The target is a GST N-terminal domain-containing protein from Medioppia subpectinata, possibly just one domain of it.

Target sequence: MSIDLYYNKFSGPSRAALMTVRQLNIDINLKQLDLSAGEHMTPEYLAINPNHKVPTLVDGEFVLWESRAIMQYLCNRYAPDSTLYPKDPKKRALVDRSLNFDFSFLAQLSEVMVF

Starting minibinder sequence: MIEKLAEIIKEDMREIEKEESKPKKYKKPKIVKIDEEGEVVESDDPNISFLEMDSLFYDLFEILENPKAPEEVKEKAEKLLEELLEHFKEISQ

Computed backbone of the complex, before any changes:
């Protein structure tokens, strides 16, 4: 059964998800969407992700969006013993804390990205 | 330090971007941290939060190196880069 990752290389969240795939050496089918051409807004893509965003993971009948959730899922599903997302509750809590990076920073980054 | 970090991140992003026609053997992204002396070194305990940090650094480096970016945008990006570096140092401890 194949795993699909819909992504765009100019999407920071897409890059984070793809870097996780590469770190774990997972075989996936990369489905690049040209966001400038509106490929994320087609009826075909909205049937997969109603929020019309990238990245989106499709693992059989399981569909998941949100890059951080995708990163966590890939570790849990395909590398459960990896220290990339450790099982130890205290170590995992620290990783989770780091994943909840400052919302204000991300908002400011978004402003400079649209110049 | 910043030049070494930028070099590593750009190389990682180039490797993942060869995706559309690449063979299936991939070079793993290099996960780095800032040691106690302020040097960029490979992490001995990498985790997924560092991968997200790398993507954020990449966005800032791309803005700062973009000749079309207005000076005021580059100034804001430089301040954000300083903030991101401080967070990176904190999570490297």

Every structure and outcome here comes from computer prediction, not from an assay.

## Positions 59 and 69

Is predicted binding tighter or looser after changing the binder's D to E at position 59 and A to F at position 69? Far looser. In the starting design, which remains the template, D59 forms a salt bridge with target R15 and A69 rests against target F115. Both replacements are larger, but the mutant cannot be placed reliably on the target, so contacts cannot show which is responsible.

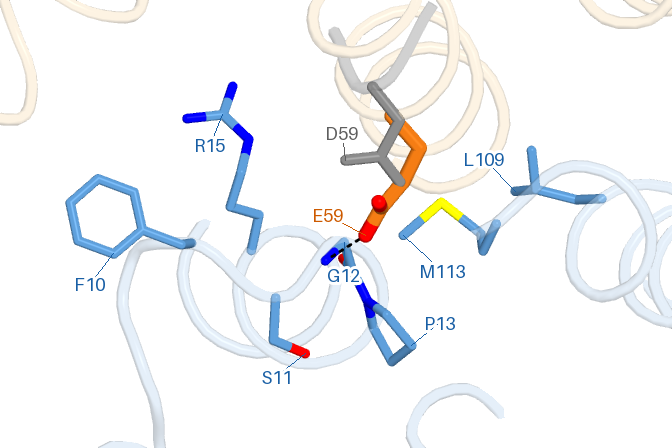
D to E at position 59 near target R15, L109 and M113, with the old side chain gray, the new one orange and target residues blue. Only one of the repeated predictions is pictured each time, with dashes for its possible hydrogen bonds; the discussion ignores those that don't recur across predictions.

## Positions 43 and 52

Is it true that S to V at position 43 with E to V at position 52 weakens predicted binding? No, it strengthens it, and this mutant becomes the template. Position 43 has no lasting contact either way. V52 gives up a salt bridge with target R68 but lies against target R68, M71 and D102, while binder L51 gains target M71 and L84. A compact hydrophobic residue probably suits this spot better than an acid close to target D102, though neither substitution is tested alone.

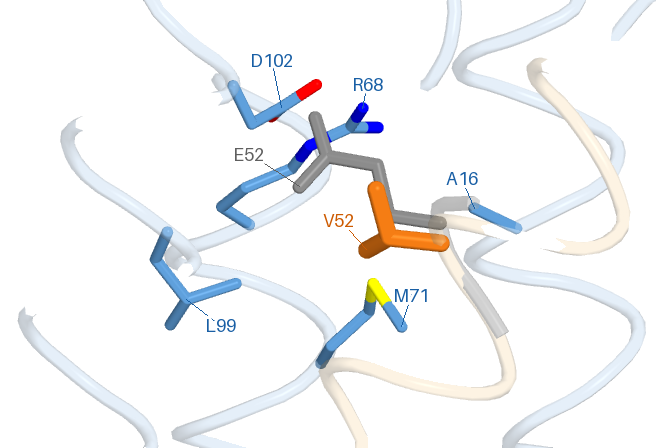
E to V at position 52, with target R68, M71 and D102.

## Positions 51 and 52

Does the mutant with L to A at position 51 and V to M at position 52 bind more tightly than the template in the model? No, less tightly, and it is dropped. L51 spans target M19, T20, M71 and L84, whereas alanine reaches only M19. M52 keeps target R68 but trades M71 and D102 for L99. Poorer filling of this largely hydrophobic patch is a likely cause.

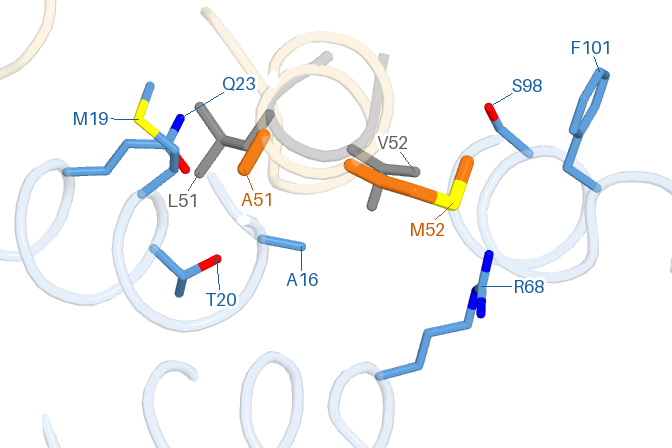
L to A at position 51 and V to M at position 52, with target M19, T20 and R68.

## Positions 83 and 84

Tighter or looser predicted binding after E to Q at position 83 and L to A at position 84? Neither, really, so the template stays. Q83 only grazes target F101 and F105, which E83 lies against, but A84 still meets target F105. A large side chain seems unnecessary at binder position 84.

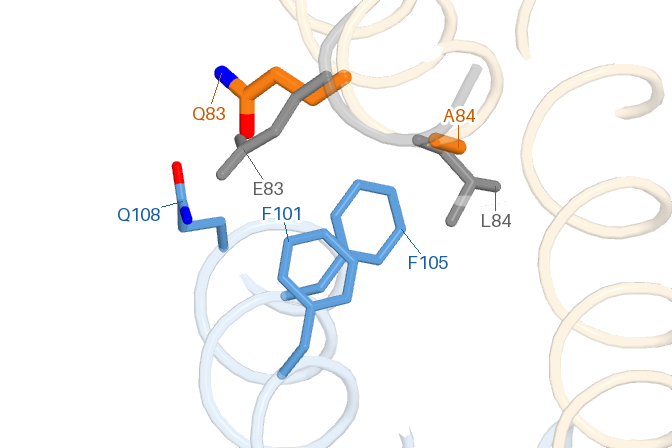
E to Q at position 83 and L to A at position 84, with target F101, F105 and Q108.

## Positions 28 and 84

Would a colleague be right to expect poorer modelled binding from K to E at position 28 and L to N at position 84? Yes, and the mutant is set aside. E28 loses most of the lysine's contact with target Q23. N84 still meets target F105, but a polar amide may suit that aromatic surface less well than leucine or alanine.

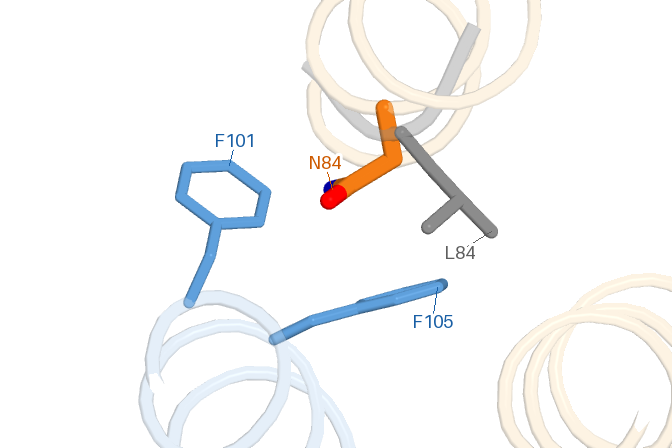
L to N at position 84, with target F101 and F105.

## Positions 45 and 48

Do D to N at position 45 and I to V at position 48 tighten predicted binding? No, it is about as tight, and neither is kept. Position 45 skims target T83 either way. V48 loses target Y85 and V95 but retains M71, L84, L99 and the backbone hydrogen bond to target L84, which apparently suffices.

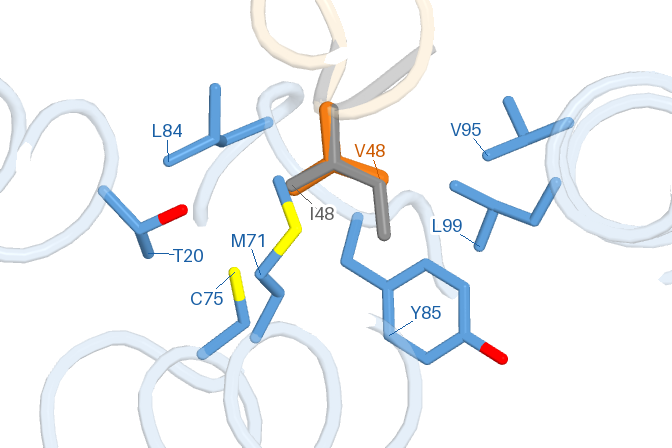
I to V at position 48, with target M71, L84, Y85, V95 and L99.

## Positions 51 and 80

Is modelled binding tighter or looser with L to E at position 51 and L to V at position 80? Looser, so the template stands. E51 gains hydrogen bonds to target T20, but loses target L84 and brings a charge between target M19 and M71. The shorter V80 keeps target Q108 while losing F105 and V112. Either loss of hydrophobic contact could be responsible.

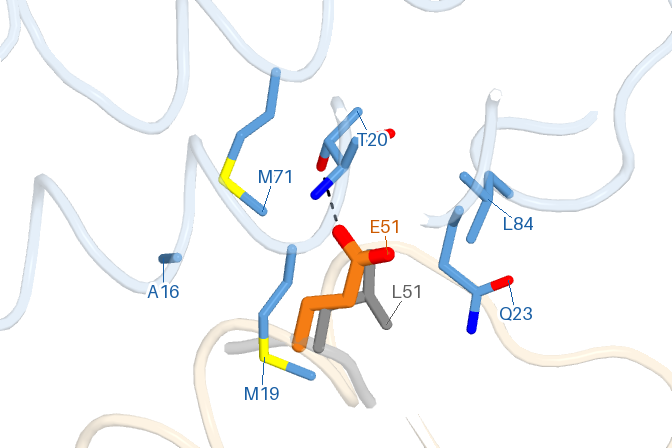
L to E at position 51, with target M19, T20, M71 and L84.

## Positions 49 and 55

Is it true that S to A at position 49 with S to V at position 55 lowers predicted affinity? No, it is comparable, and the template is unchanged. Position 49 remains at the fringe of target V95 and S98. V55 replaces hydrogen bonds to target G12 and R15 with close packing against G12, R15 and A16, perhaps an even exchange.

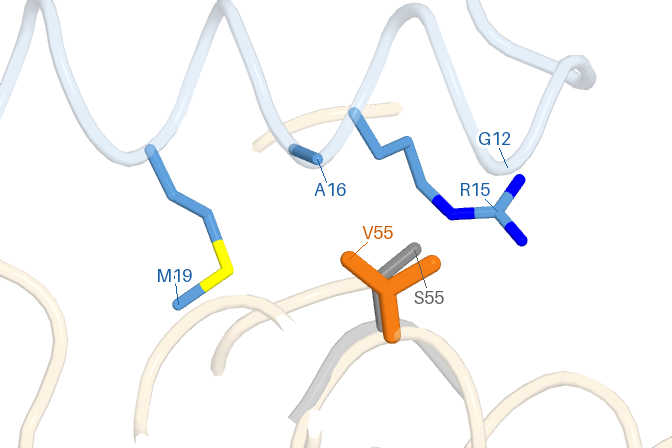
S to V at position 55, with target G12, R15 and A16.

## Positions 25 and 68

Is the mutant with K to H at position 25 and K to M at position 68 predicted to bind more tightly? No, just as tightly, and it is not kept. H25 loses a faint contact with target N25, and position 68 only brushes target F115 either way. Both loop positions appear peripheral.

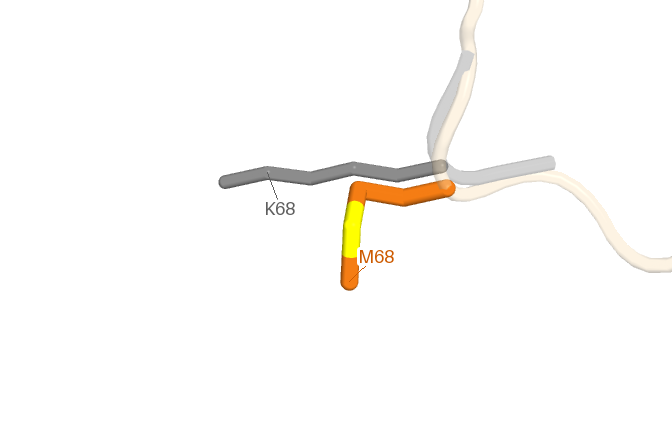
K to M at position 68, with no target residue near enough to draw.

## Positions 15 and 63

Tighter or looser in the model after E to R at position 15 and I to R at position 63? Neither, so the template stays. Position 15 loses a marginal contact with target R22. R63 still lies against target V112 and M113, probably through its long carbon stem, and adds a hydrogen bond to the backbone of target F115. Binder A69 meanwhile loses contact with that residue.

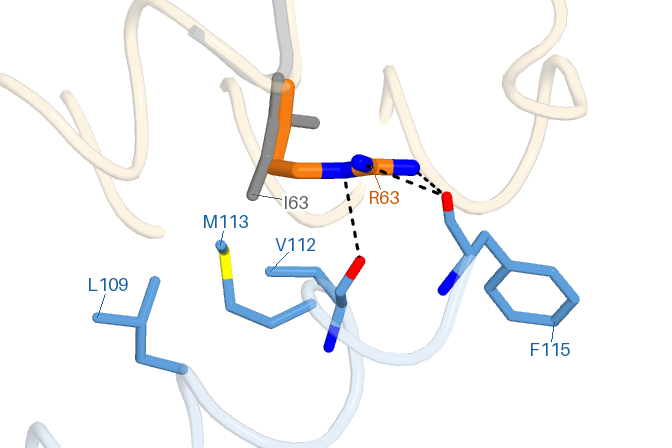
I to R at position 63, with target V112, M113 and F115.

## Positions 58 and 84

Would it be fair to expect weaker modelled binding from Y to F at position 58 and L to R at position 84? Yes, and both are discarded. F58 lies against target R15 just as tyrosine does. R84 keeps target F105 and adds a salt bridge with target D102. As with asparagine, polarity beside the aromatic ring may be costly, though the lost tyrosine hydroxyl could also matter.

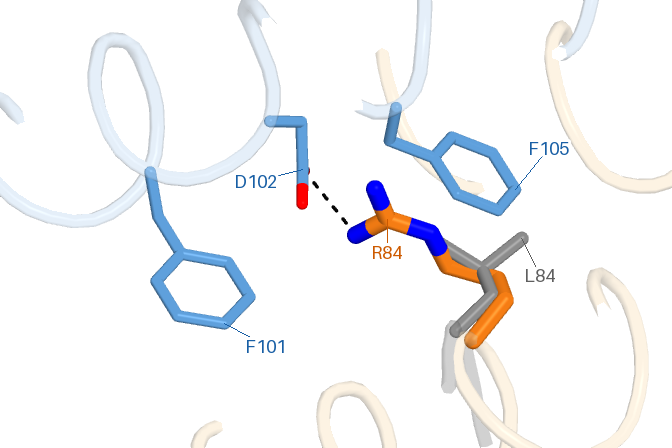
L to R at position 84, with target F101, D102 and F105.

## Positions 45 and 87

Do D to V at position 45 and H to E at position 87 give tighter predicted binding than the template? No, looser, and neither is kept. V45 gains target Q23 and L84, but binder L51 loses the latter. E87 retains target F101 while giving up histidine's hydrogen bond to target S98, and its charge may be unwelcome near target D102.

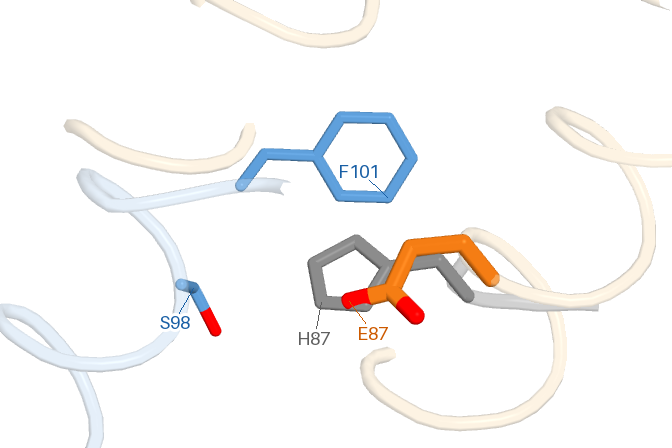
H to E at position 87, with target S98 and F101.

## Positions 15 and 47

Does predicted binding tighten or loosen after E to A at position 15 and N to D at position 47? Neither, really, and the template remains. A15 loses only a glancing contact with target R22. D47, shaped much like asparagine, keeps the contacts with target L84 and V95.

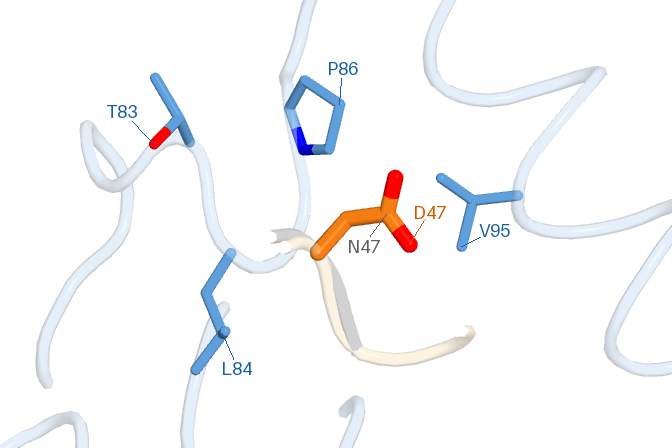
N to D at position 47, with target L84 and V95.

## Positions 22 and 69

Is it true that K to R at position 22 with A to G at position 69 binds more poorly in the model? No, comparably, and the mutant is not adopted. R22 preserves the salt bridge with target D27 and adds a hydrogen bond to target N29, while G69 almost lets go of target F115. These loop changes may cancel or simply matter little.

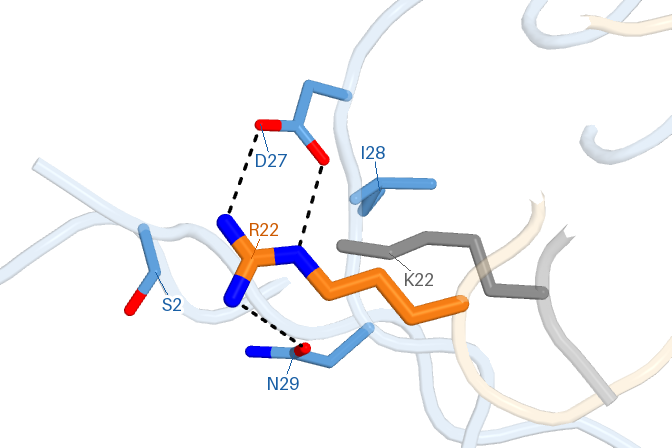
K to R at position 22, with target D27 and N29.

## Positions 59 and 83

With D to P at position 59 and E to K at position 83, is the mutant predicted to bind more tightly? No, just as tightly, so the template stays. P59 keeps target L109 and M113 but loses the salt bridge with target R15, and binder S55 loses its hydrogen bonds. K83 only skims target F101 and F105. The salt bridge thus looks dispensable, and losing it would hardly explain the first mutant's result.

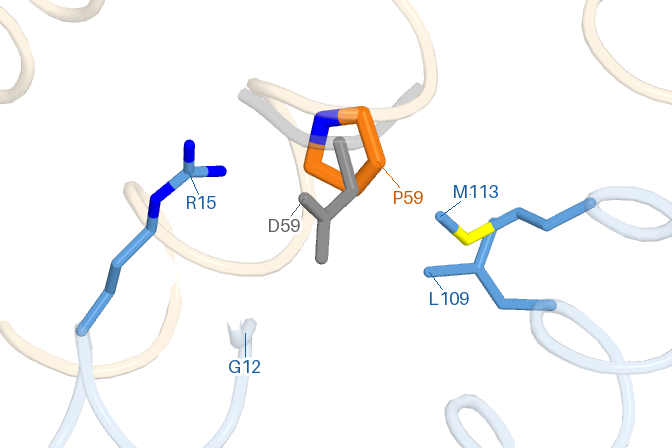
D to P at position 59, with target R15, L109 and M113.

## Positions 19 and 77

Tighter or looser computed binding after E to Y at position 19 and A to V at position 77? Neither, and the template is retained. Y19 swaps a salt bridge with target R22 for packing against target R22 and L30, and V77 reaches target V112 more fully. Losses elsewhere, including binder L60's contact with target F105, may offset this.

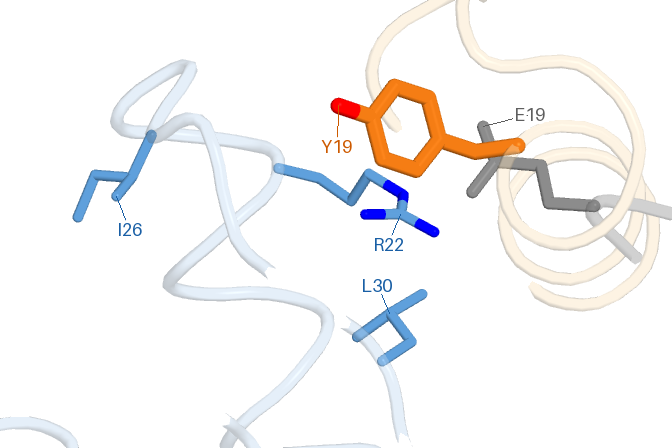
E to Y at position 19, with target R22 and L30.

## Positions 13 and 46

Is a colleague right that M to S at position 13 and P to M at position 46 weaken predicted binding? Yes, and the mutant is dropped. S13 loses most of methionine's contact with target R15. M46 settles against target Q23 and L84, which proline only grazes, but binder L51 loses target L84 and binder V52 loses target D102. Removing proline may disturb the loop leading into the binder's second helix.

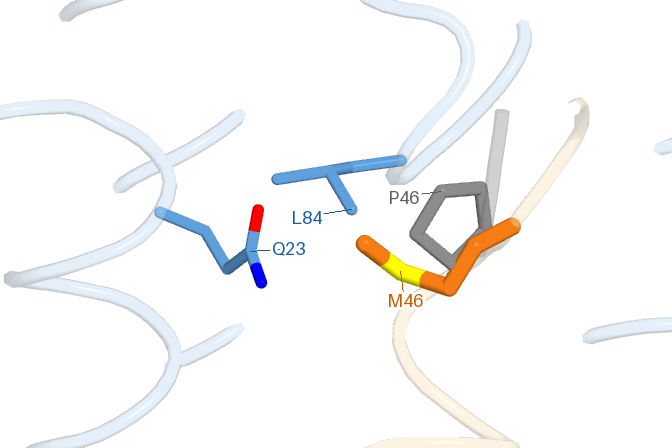
P to M at position 46, with target Q23 and L84.

## Positions 45 and 60

Do D to Q at position 45 and L to W at position 60 tighten modelled binding? No, they loosen it, so the template stands. Q45 meets target T83 more closely, and W60 keeps leucine's partners, target F105 and L109. However, binder L56, D59 and L80 lose target F105, M113 and V112 respectively, suggesting that the bulky ring crowds its neighbours.

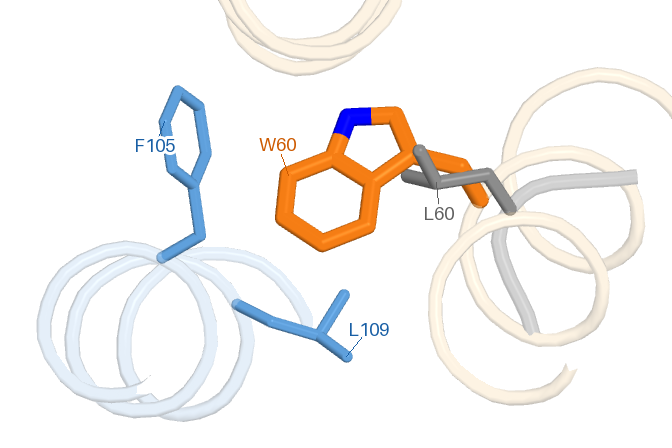
L to W at position 60, with target F105 and L109.

## Positions 47 and 55

Tighter or looser predicted binding after N to T at position 47 and S to V at position 55? Tighter, and both substitutions are carried forward. T47 keeps target V95 but leaves target L84, while binder S49 gains a hydrogen bond to the backbone of target V95. V55 again trades hydrogen bonds for packing on target G12, R15 and A16. Since V55 brings no gain when paired with A49, the benefit may depend on T47 or on keeping S49.

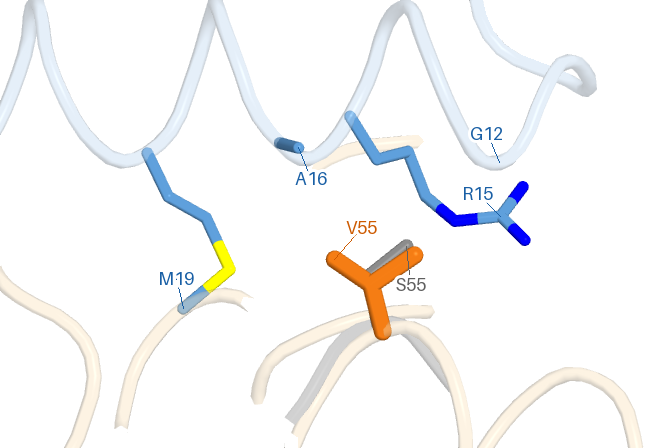
S to V at position 55, with target G12, R15 and A16.

## What does this target want from a binder?

The best design carries V43, T47, V52 and V55, and is predicted to bind far better than the starting one.

Final sequence: MIEKLAEIIKEDMREIEKEESKPKKYKKPKIVKIDEEGEVVEVDDPTISFLVMDVLFYDLFEILENPKAPEEVKEKAEKLLEELLEHFKEISQ

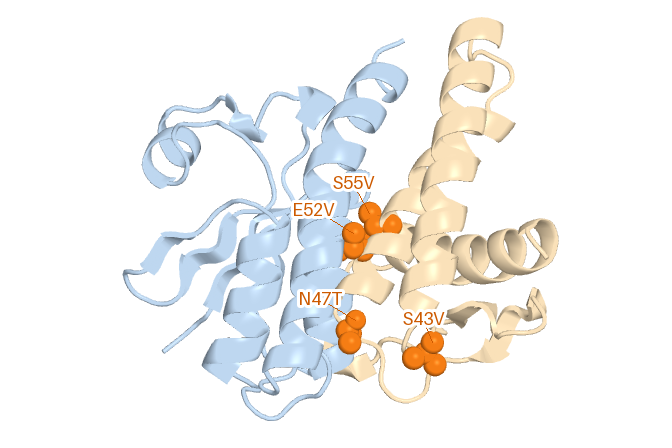
The final complex, with the target pale blue, the binder pale orange and side chains that differ from the start as orange spheres.

The predictions favor a closely fitted hydrophobic face on the binder's second helix. That means isoleucine or valine at 48 and leucine at 51 against target M71 and L84, valine at 52 beside target R68 and D102, and valine at 55 by target G12 and A16, in company with T47 and S49. They also favor keeping binder L60 and L80 against target F105, a nonpolar residue at binder position 84, H87 by target S98 and F101, and M13 against target R15.

Mutants that shrink or charge position 51, make 84 polar, put tryptophan at 60, put glutamate at 87 or combine E59 with F69 all fare worse in the predictions, although each carries paired substitutions that leave the cause uncertain. Extra salt bridges and peripheral contacts bring no dependable predicted gain, so preserving the hydrophobic fit comes first.